How does a binder grip a surface where nonpolar side chains lie among charged ones and exposed stretches of backbone? It has to cover the greasy parts without stripping water from polar groups that it cannot pair with. That is the problem facing a nanobody (VHH) against this target, a helix-turn-helix transcriptional regulator from Xanthomonas.

The target sequence: MDIGVRLMQARRNAGFTLRELAALLGVAHSTLGHWENNRSVPNARHLLKIAELTGVDAYVLLTGKPSKLNQTDSDSLPLPVGKRMA

The starting nanobody: EVQLVESGGGLVQPGGSLTLSCAASGSVSSLNVVAWYRQAPGKKRELVAGILKSGEINYMDSVKGRFTISRDNAKNSVYLQMNSLRAEDTAVYYCAAVKLRGGWGLMYWGQGTLVTVSS

Predicted structure:
Amino acid sequence: MDIGVRLMQARRNAGFTLRELAALLGVAHSTLGHWENNRSVPNARHLLKIAELTGVDAYVLLTGKPSKLNQTDSDSLPLPVGKRMA
Amino acid sequence: EVQLVESGGGLVQPGGSLTLSCAASGSVSSLNVVAWYRQAPGKKRELVAGILKSGEINYMDSVKGRFTISRDNAKNSVYLQMNSLRAEDTAVYYCAAVKLRGGWGLMYWGQGTLVTVSS
């Protein structure tokens, strides 16, 4: 199931550790870990919150397909700030 | 591009209070999340609290009940009210934000403000 990988990639691209995103979601970090390794699937409410926090469209997270709102405006894939400090 | 500037750090006695401010260069209401992190000497940086664009607030357990995060859209600022401070709260505190750019979230960081809790 590809949704777990997409959730992990969205989290890492936004610059969150597993524990940080889980805390912002209000869930246990083990719950988010289970979602990212496809052991369970987030409900719609949590998926929408992940989309809000990571800036990735919920449709893209769920399906892996481009959003109708996404014009492939990826003129820059931003680097996490922490990498710029390393 | 978002610039974040922290202020309000300083020396405070245990049990004391301090308010940190984070001023954003753009509209703070457009940020997907604004969060406070801290890094104590020799430790990894850790999340303290966050406020989502929706207004939802989350705290790490270690600060819950003692710290309060708030946002003032008119002043383009986010605040961290720190009460009942302890020596283990000594750290450089960083303001961070995620903003949507090009369909992806990007995290921006301030330069940090030092808080020292010491007798």

All structures and binding effects here are computed predictions, not laboratory measurements. Residues are numbered sequentially along each chain, not by an antibody scheme. Every mutation is in the nanobody, and each mutant is compared with its parent, the best design so far.

Ser54, in CDR2, makes a backbone hydrogen bond to target Glu52. What does Ser54 to Asn do?

The mutant ranks lower, and the model cannot place it reliably. The larger amide may fit this turn poorly, but no contacts are available to confirm that. Serine stays.

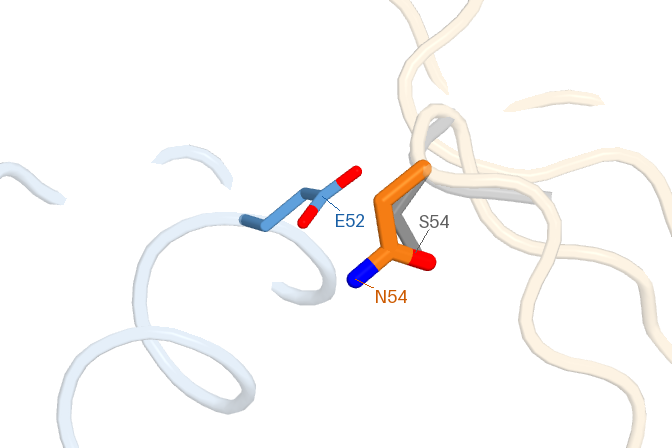
Ser54 to Asn beside target Glu52, with the old side chain in gray, the new one in orange and target residues in blue. These views use one predicted model apiece and draw its polar contacts as dashes; the description keeps to bonds found in a majority of the models.

Asn58 rests against target Leu24, while Gly102, in CDR3, has no lasting contact. How does Asn58 to Leu fare together with Gly102 to Asn?

Predicted affinity is about the same, and neither is kept. Leu58 still meets Leu24, Asn102 only grazes the target's tail, and binder Met60 reaches target Ala23. These contacts are probably too peripheral to matter much.

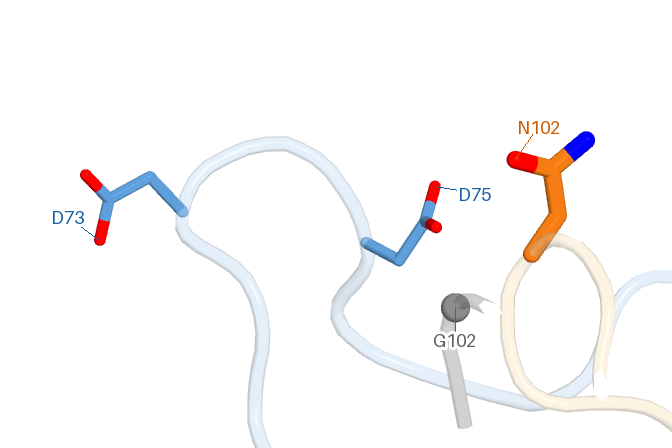
Gly102 to Asn, with target Asp73 and Asp75.

Trp104, in CDR3, lies against target Asn13, Val56 and Pro78. What follows from Trp104 to Glu?

The mutant is less likely to bind, by the model, and has no dependable pose. A small, charged carboxylate presumably cannot replace the broad surface of an indole ring. The parent stands.

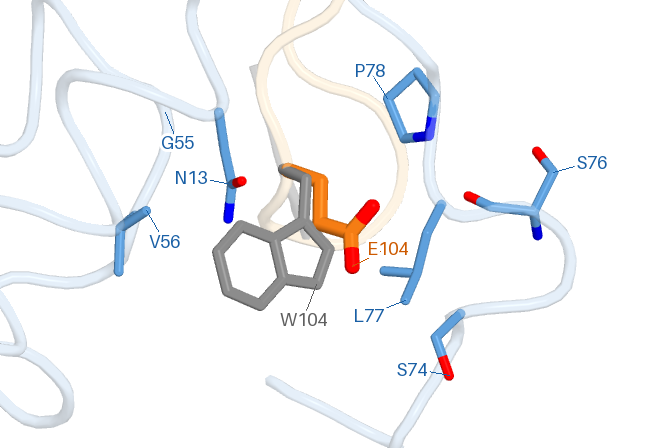
Trp104 to Glu laid onto the parent's pose, with target residues including Asn13, Val56 and Pro78.

Binder Glu56 forms a salt bridge with target Lys49, and Met107 touches target Gly15 and Phe16. What happens with Glu56 to Asp plus Met107 to Arg?

This mutant comes out ahead in the prediction and becomes the parent. In a shifted pose, Arg107 hydrogen-bonds to the Gly15 backbone and forms a salt bridge with target Glu20. Asp56 lacks the bridge to Lys49 and sits near the like charge of target Glu52. Arginine looks the likelier source of the gain, but the paired mutations cannot be credited separately.

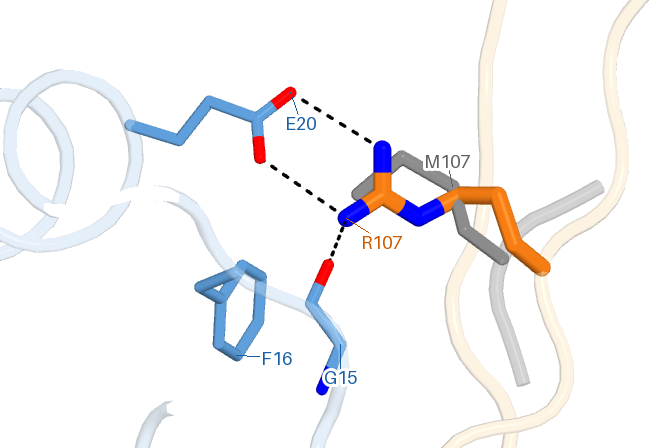
Met107 to Arg with target Gly15, Phe16 and Glu20, the old binder laid onto the new pose.

Gly105 hydrogen-bonds to target Asn13, backbone to backbone. What is the effect of Gly105 to Asp?

Predicted affinity decreases sharply, and no convincing complex emerges. Such a close approach of main chains probably leaves little room for a side chain, especially a charged one. Glycine is retained.

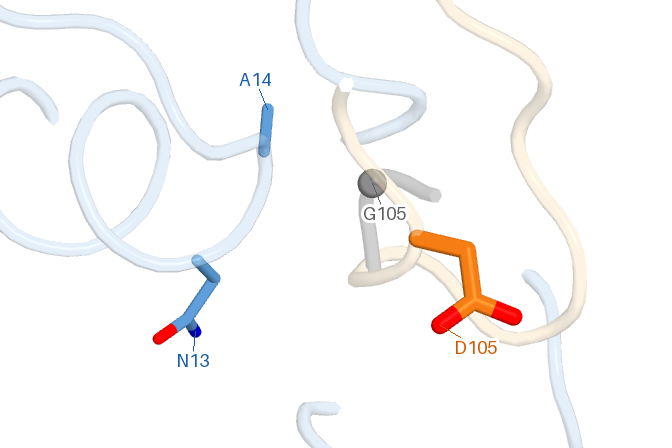
Gly105 to Asp laid onto the parent's pose, with target Asn13 and Ala14.

Arg107 engages the target's Gly15 backbone and Glu20 carboxylate. How does Arg107 to Lys compare?

The two rank about equally. Lysine makes both interactions, suggesting that either long, positive side chain serves in this pose. The parent keeps arginine.

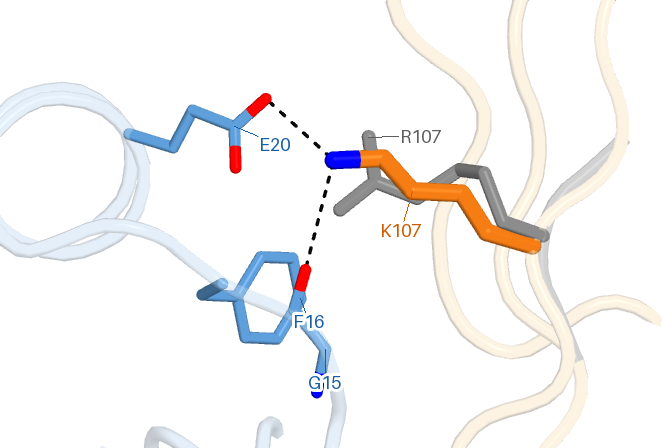
Arg107 to Lys, with target Gly15, Phe16 and Glu20.

Val33, in CDR1, contacts target Phe16 and Leu24. What comes of Val33 to Phe?

Predicted affinity increases greatly, and the mutation is carried forward. Phe33 lies against target Phe16 and Leu53, and the nanobody shifts. Binder Asn32, Val98 and Trp104 gain contacts with target Gly55, Ala14 and Gln9, respectively, while a few others lapse, including the Ser54 backbone bond. The larger ring probably fills this nonpolar patch more completely than valine does.

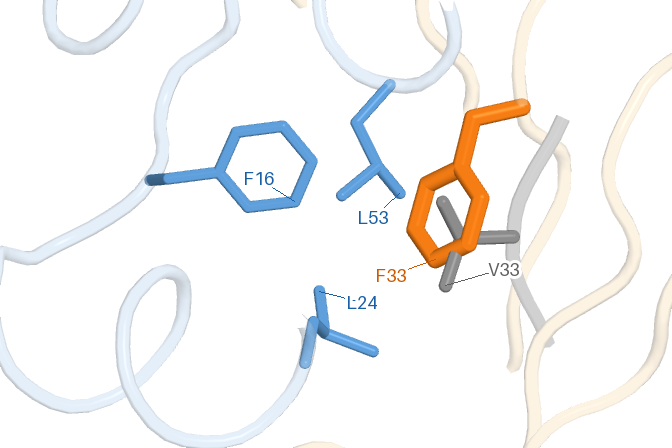
Val33 to Phe, with target Phe16, Leu24 and Leu53.

Binder Leu52 sits against target Lys49, Glu52 and Leu53. Where does Leu52 to Met rank?

It is roughly level with the parent, so leucine stays. Methionine touches the same residues, and the Ser54 backbone bond returns. A flexible, nonpolar chain of similar size seems to do the same job.

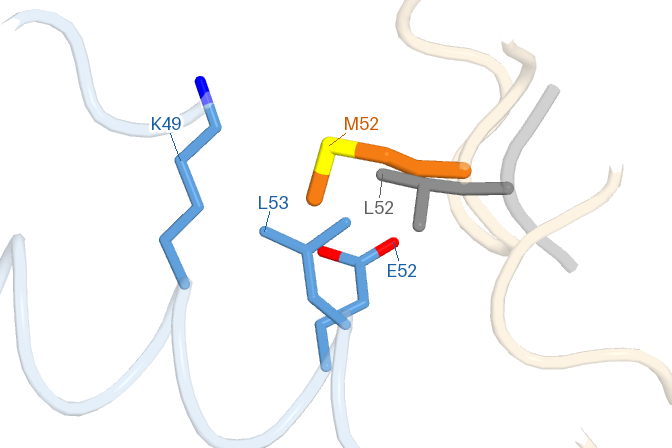
Leu52 to Met, with target Lys49, Glu52 and Leu53.

Leu52 has those same neighbors, and Leu106 just brushes target Asn13. What about Leu52 to Tyr combined with Leu106 to Thr?

The pair is predicted to impair binding severely and is dropped. The model finds no trustworthy arrangement. Tyrosine may be too bulky against the target helix, or threonine may disturb CDR3, and this mutant cannot distinguish the two.

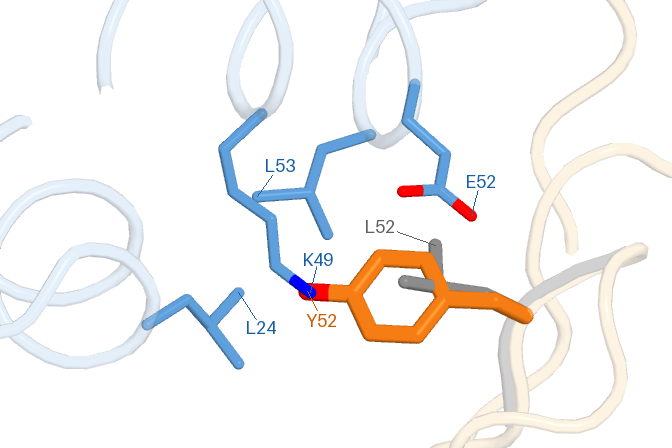
Leu52 to Tyr laid onto the parent's pose, with target Leu24, Lys49, Glu52 and Leu53.

Trp104 now covers target Gln9, Ala10 and Val56. How does Trp104 to Lys fare?

It falls far behind in the prediction and is set aside. The pose moves, and lysine finds no steady partner. Since both charges do poorly here, the likely cause is the loss of the ring's packing.

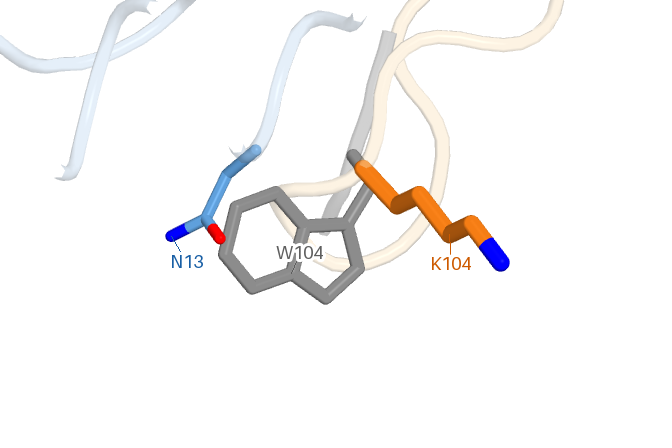
Trp104 to Lys with target Asn13, the old binder laid onto the new pose.

Starting from the same tryptophan contacts, what does Trp104 to Ile give?

This mutant also ranks far lower. Isoleucine contacts only target Asn13, and in the shifted pose binder Arg107 loses its backbone bond to that residue. Being nonpolar is apparently not enough without the reach and flat face of tryptophan, which stays.

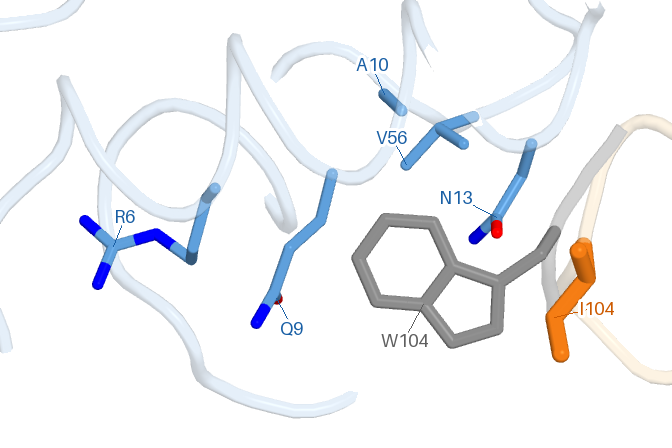
Trp104 to Ile, with target Arg6, Gln9, Ala10, Asn13 and Val56.

In the present parent, Arg107 hydrogen-bonds to the backbones of target Asn13 and Ala14 and lies along Ala14 and Gly15. What does Arg107 to Lys do in this setting?

By the model, the mutant is much less likely to bind, so arginine remains. Lysine keeps the packing but trades those bonds for one to the Gly15 backbone. Arginine's broad guanidinium group may suit this loop in a way that charge alone cannot. A swap that is neutral in one pose can be costly in another.

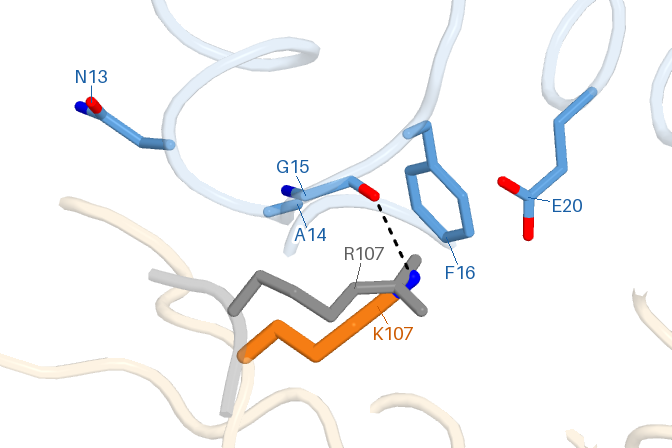
Arg107 to Lys, with target Asn13, Ala14, Gly15, Phe16 and Glu20.

Leu100 makes only glancing contact with target Gly55. What results from Leu100 to Gly?

The ranking hardly moves, and the parent is unchanged. Glycine likewise skims Gly55. As the pose shifts, hydrogen bonds form to target Glu52, while backbone bonds to target Asn13 and Ala14 are lost. The leucine side chain seems to add little, and these exchanges may cancel.

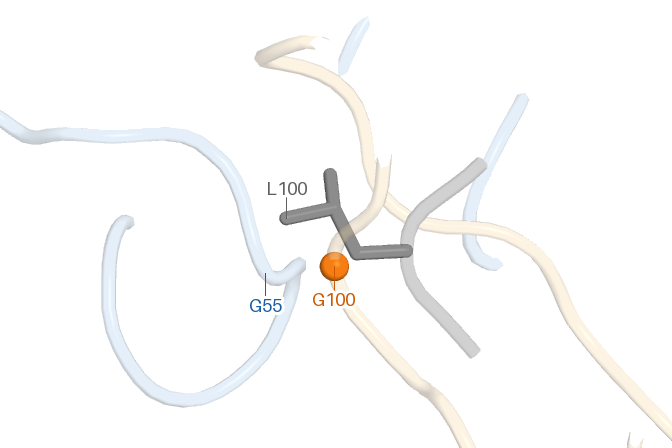
Leu100 to Gly, with target Gly55.

Gly103 lightly brushes target Val56. How does Gly103 to Phe turn out?

It is predicted to improve binding, and this mutant becomes the parent. Yet the ring only grazes target Val56 and Pro66, so the contacts do not explain the gain. Replacing glycine might make the loop less floppy.

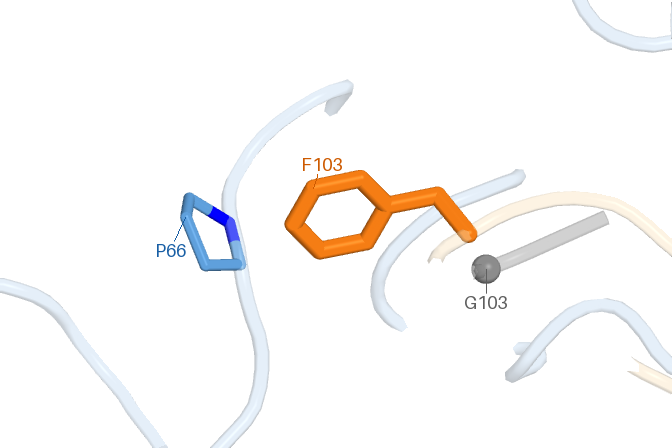
Gly103 to Phe, with target Pro66.

With Phe103 at the edge of target Val56 and Pro66, what does Phe103 to Met change?

Predicted affinity holds about steady, and phenylalanine is kept. Methionine makes faint contact with target Val56 and Val60, which suggests that this position needs no specific aromatic fit.

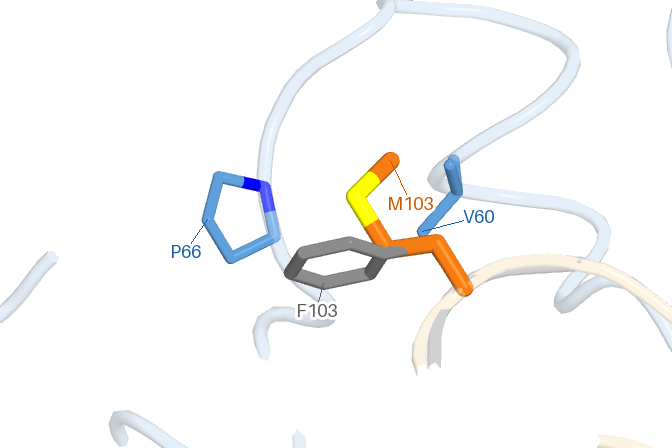
Phe103 to Met, with target Val60 and Pro66.

Val98 nestles against target Ala14, Phe16 and Thr54. What is the effect of Val98 to Thr?

The mutant ranks far lower and is discarded. Thr98 scarcely reaches target Leu53, and the shifted nanobody loses other contacts, including Trp104 with target Val56 and the Gly105 backbone bond to Thr54. Threonine has nearly the shape of valine, so the likely cost is placing a hydroxyl in nonpolar surroundings.

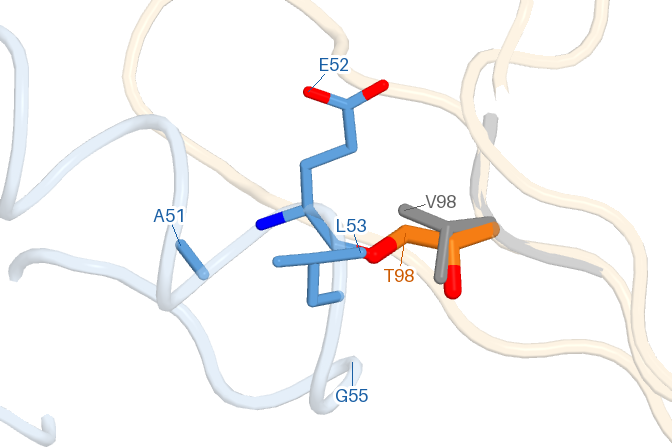
Val98 to Thr with target Ala51, Glu52, Leu53 and Gly55, the old binder laid onto the new pose.

Asn58 still leans on target Leu24. How does Asn58 to Lys compare?

The prediction is essentially a tie, and asparagine stays. Lysine keeps the contact, while binder Phe33 and Met60 reach target Leu24 and Ala23, respectively. Together with the earlier leucine mutant, this points to a tolerant position on the rim.

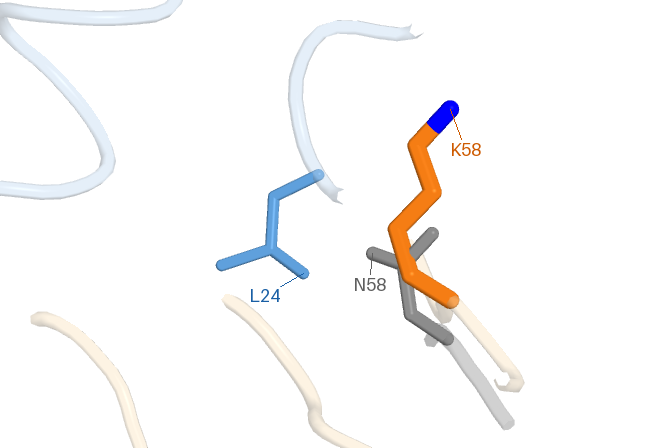
Asn58 to Lys, with target Leu24.

Phe33 presses against target Phe16 and Leu53. What follows from Phe33 to Asn?

Predicted affinity decreases steeply, so the parent stands. Asn33 touches Leu53 and hydrogen-bonds to its backbone but loses Phe16. Binder Tyr37 and Leu47 lose interactions with target Glu20, although Arg107 regains its salt bridge there. The added polar bonds apparently cannot repay the lost aromatic packing.

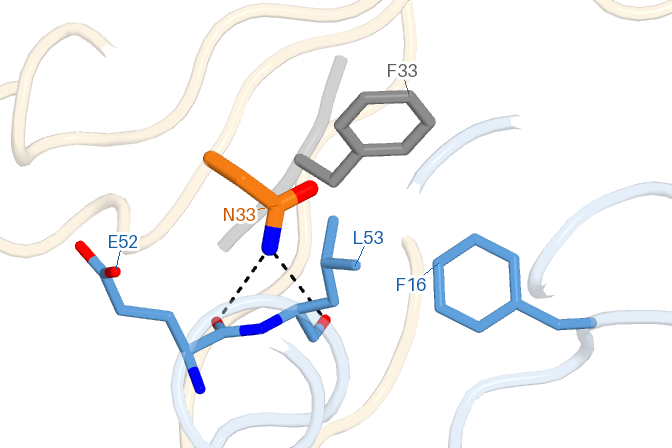
Phe33 to Asn, with target Phe16, Glu52 and Leu53.

Binder Leu52 contacts target Glu52 and Leu53, and Gly105 pairs with the backbones of target Ala14 and Thr54. What happens with Leu52 to Phe plus Gly105 to Pro?

The mutant comes out far behind in the prediction, with no reliable pose, and is not kept. Proline lacks a backbone NH and restricts the loop's shape, while phenylalanine may crowd the target helix. Either or both could be responsible.

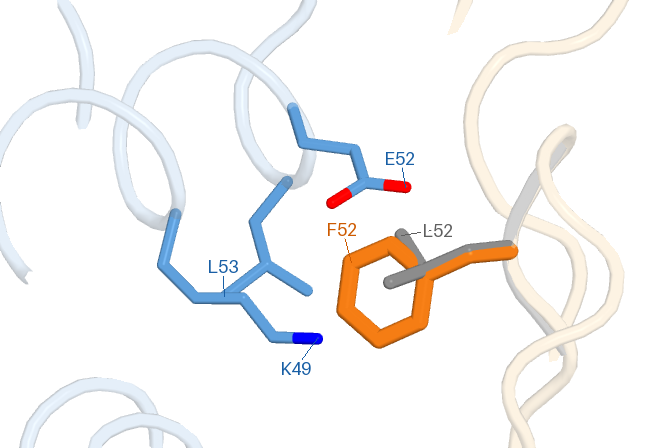
Leu52 to Phe laid onto the parent's pose, with target Lys49, Glu52 and Leu53.

The best design overall carries Val33 to Phe, Glu56 to Asp, Gly103 to Phe and Met107 to Arg. It ranks far higher than the start, and its interface is predicted with confidence.

Its sequence: EVQLVESGGGLVQPGGSLTLSCAASGSVSSLNFVAWYRQAPGKKRELVAGILKSGDINYMDSVKGRFTISRDNAKNSVYLQMNSLRAEDTAVYYCAAVKLRGFWGLRYWGQGTLVTVSS

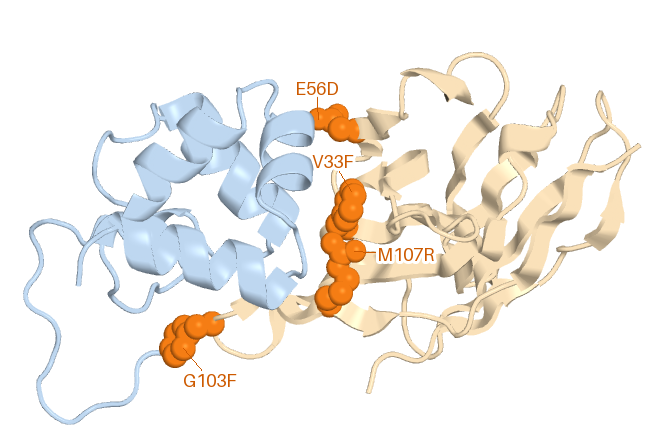
The whole final complex, with the target in pale blue, the binder in pale orange and the side chains that differ from the start as orange spheres.

The predictions favor a binder with a nonpolar center: an aromatic ring at position 33 against target Phe16 and Leu53, valine at 98 against target Ala14, Phe16 and Thr54, and tryptophan at 104 across target Gln9, Ala10, Asn13 and Val56. Alongside these, they favor glycine at 105 and arginine at 107 to hydrogen-bond with the target's exposed backbone. Leucine or methionine suits binder position 52, and phenylalanine or methionine suits 103.

Polar residues meet the charged border. In the final model, binder Tyr37 bonds to target Glu20 and Ser54 to target Glu52, while Asp56 bridges to target Lys49, though its own contribution is unresolved. Binder positions 58 and 100 appear forgiving. The predictions argue against polar replacements at 33 or 98, smaller or charged residues at 104, asparagine at 54 and, in the Phe33 pose, lysine at 107. Replacing Gly105 looks risky, and aromatic rings at binder position 52 are suspect, although they appear only alongside other mutations.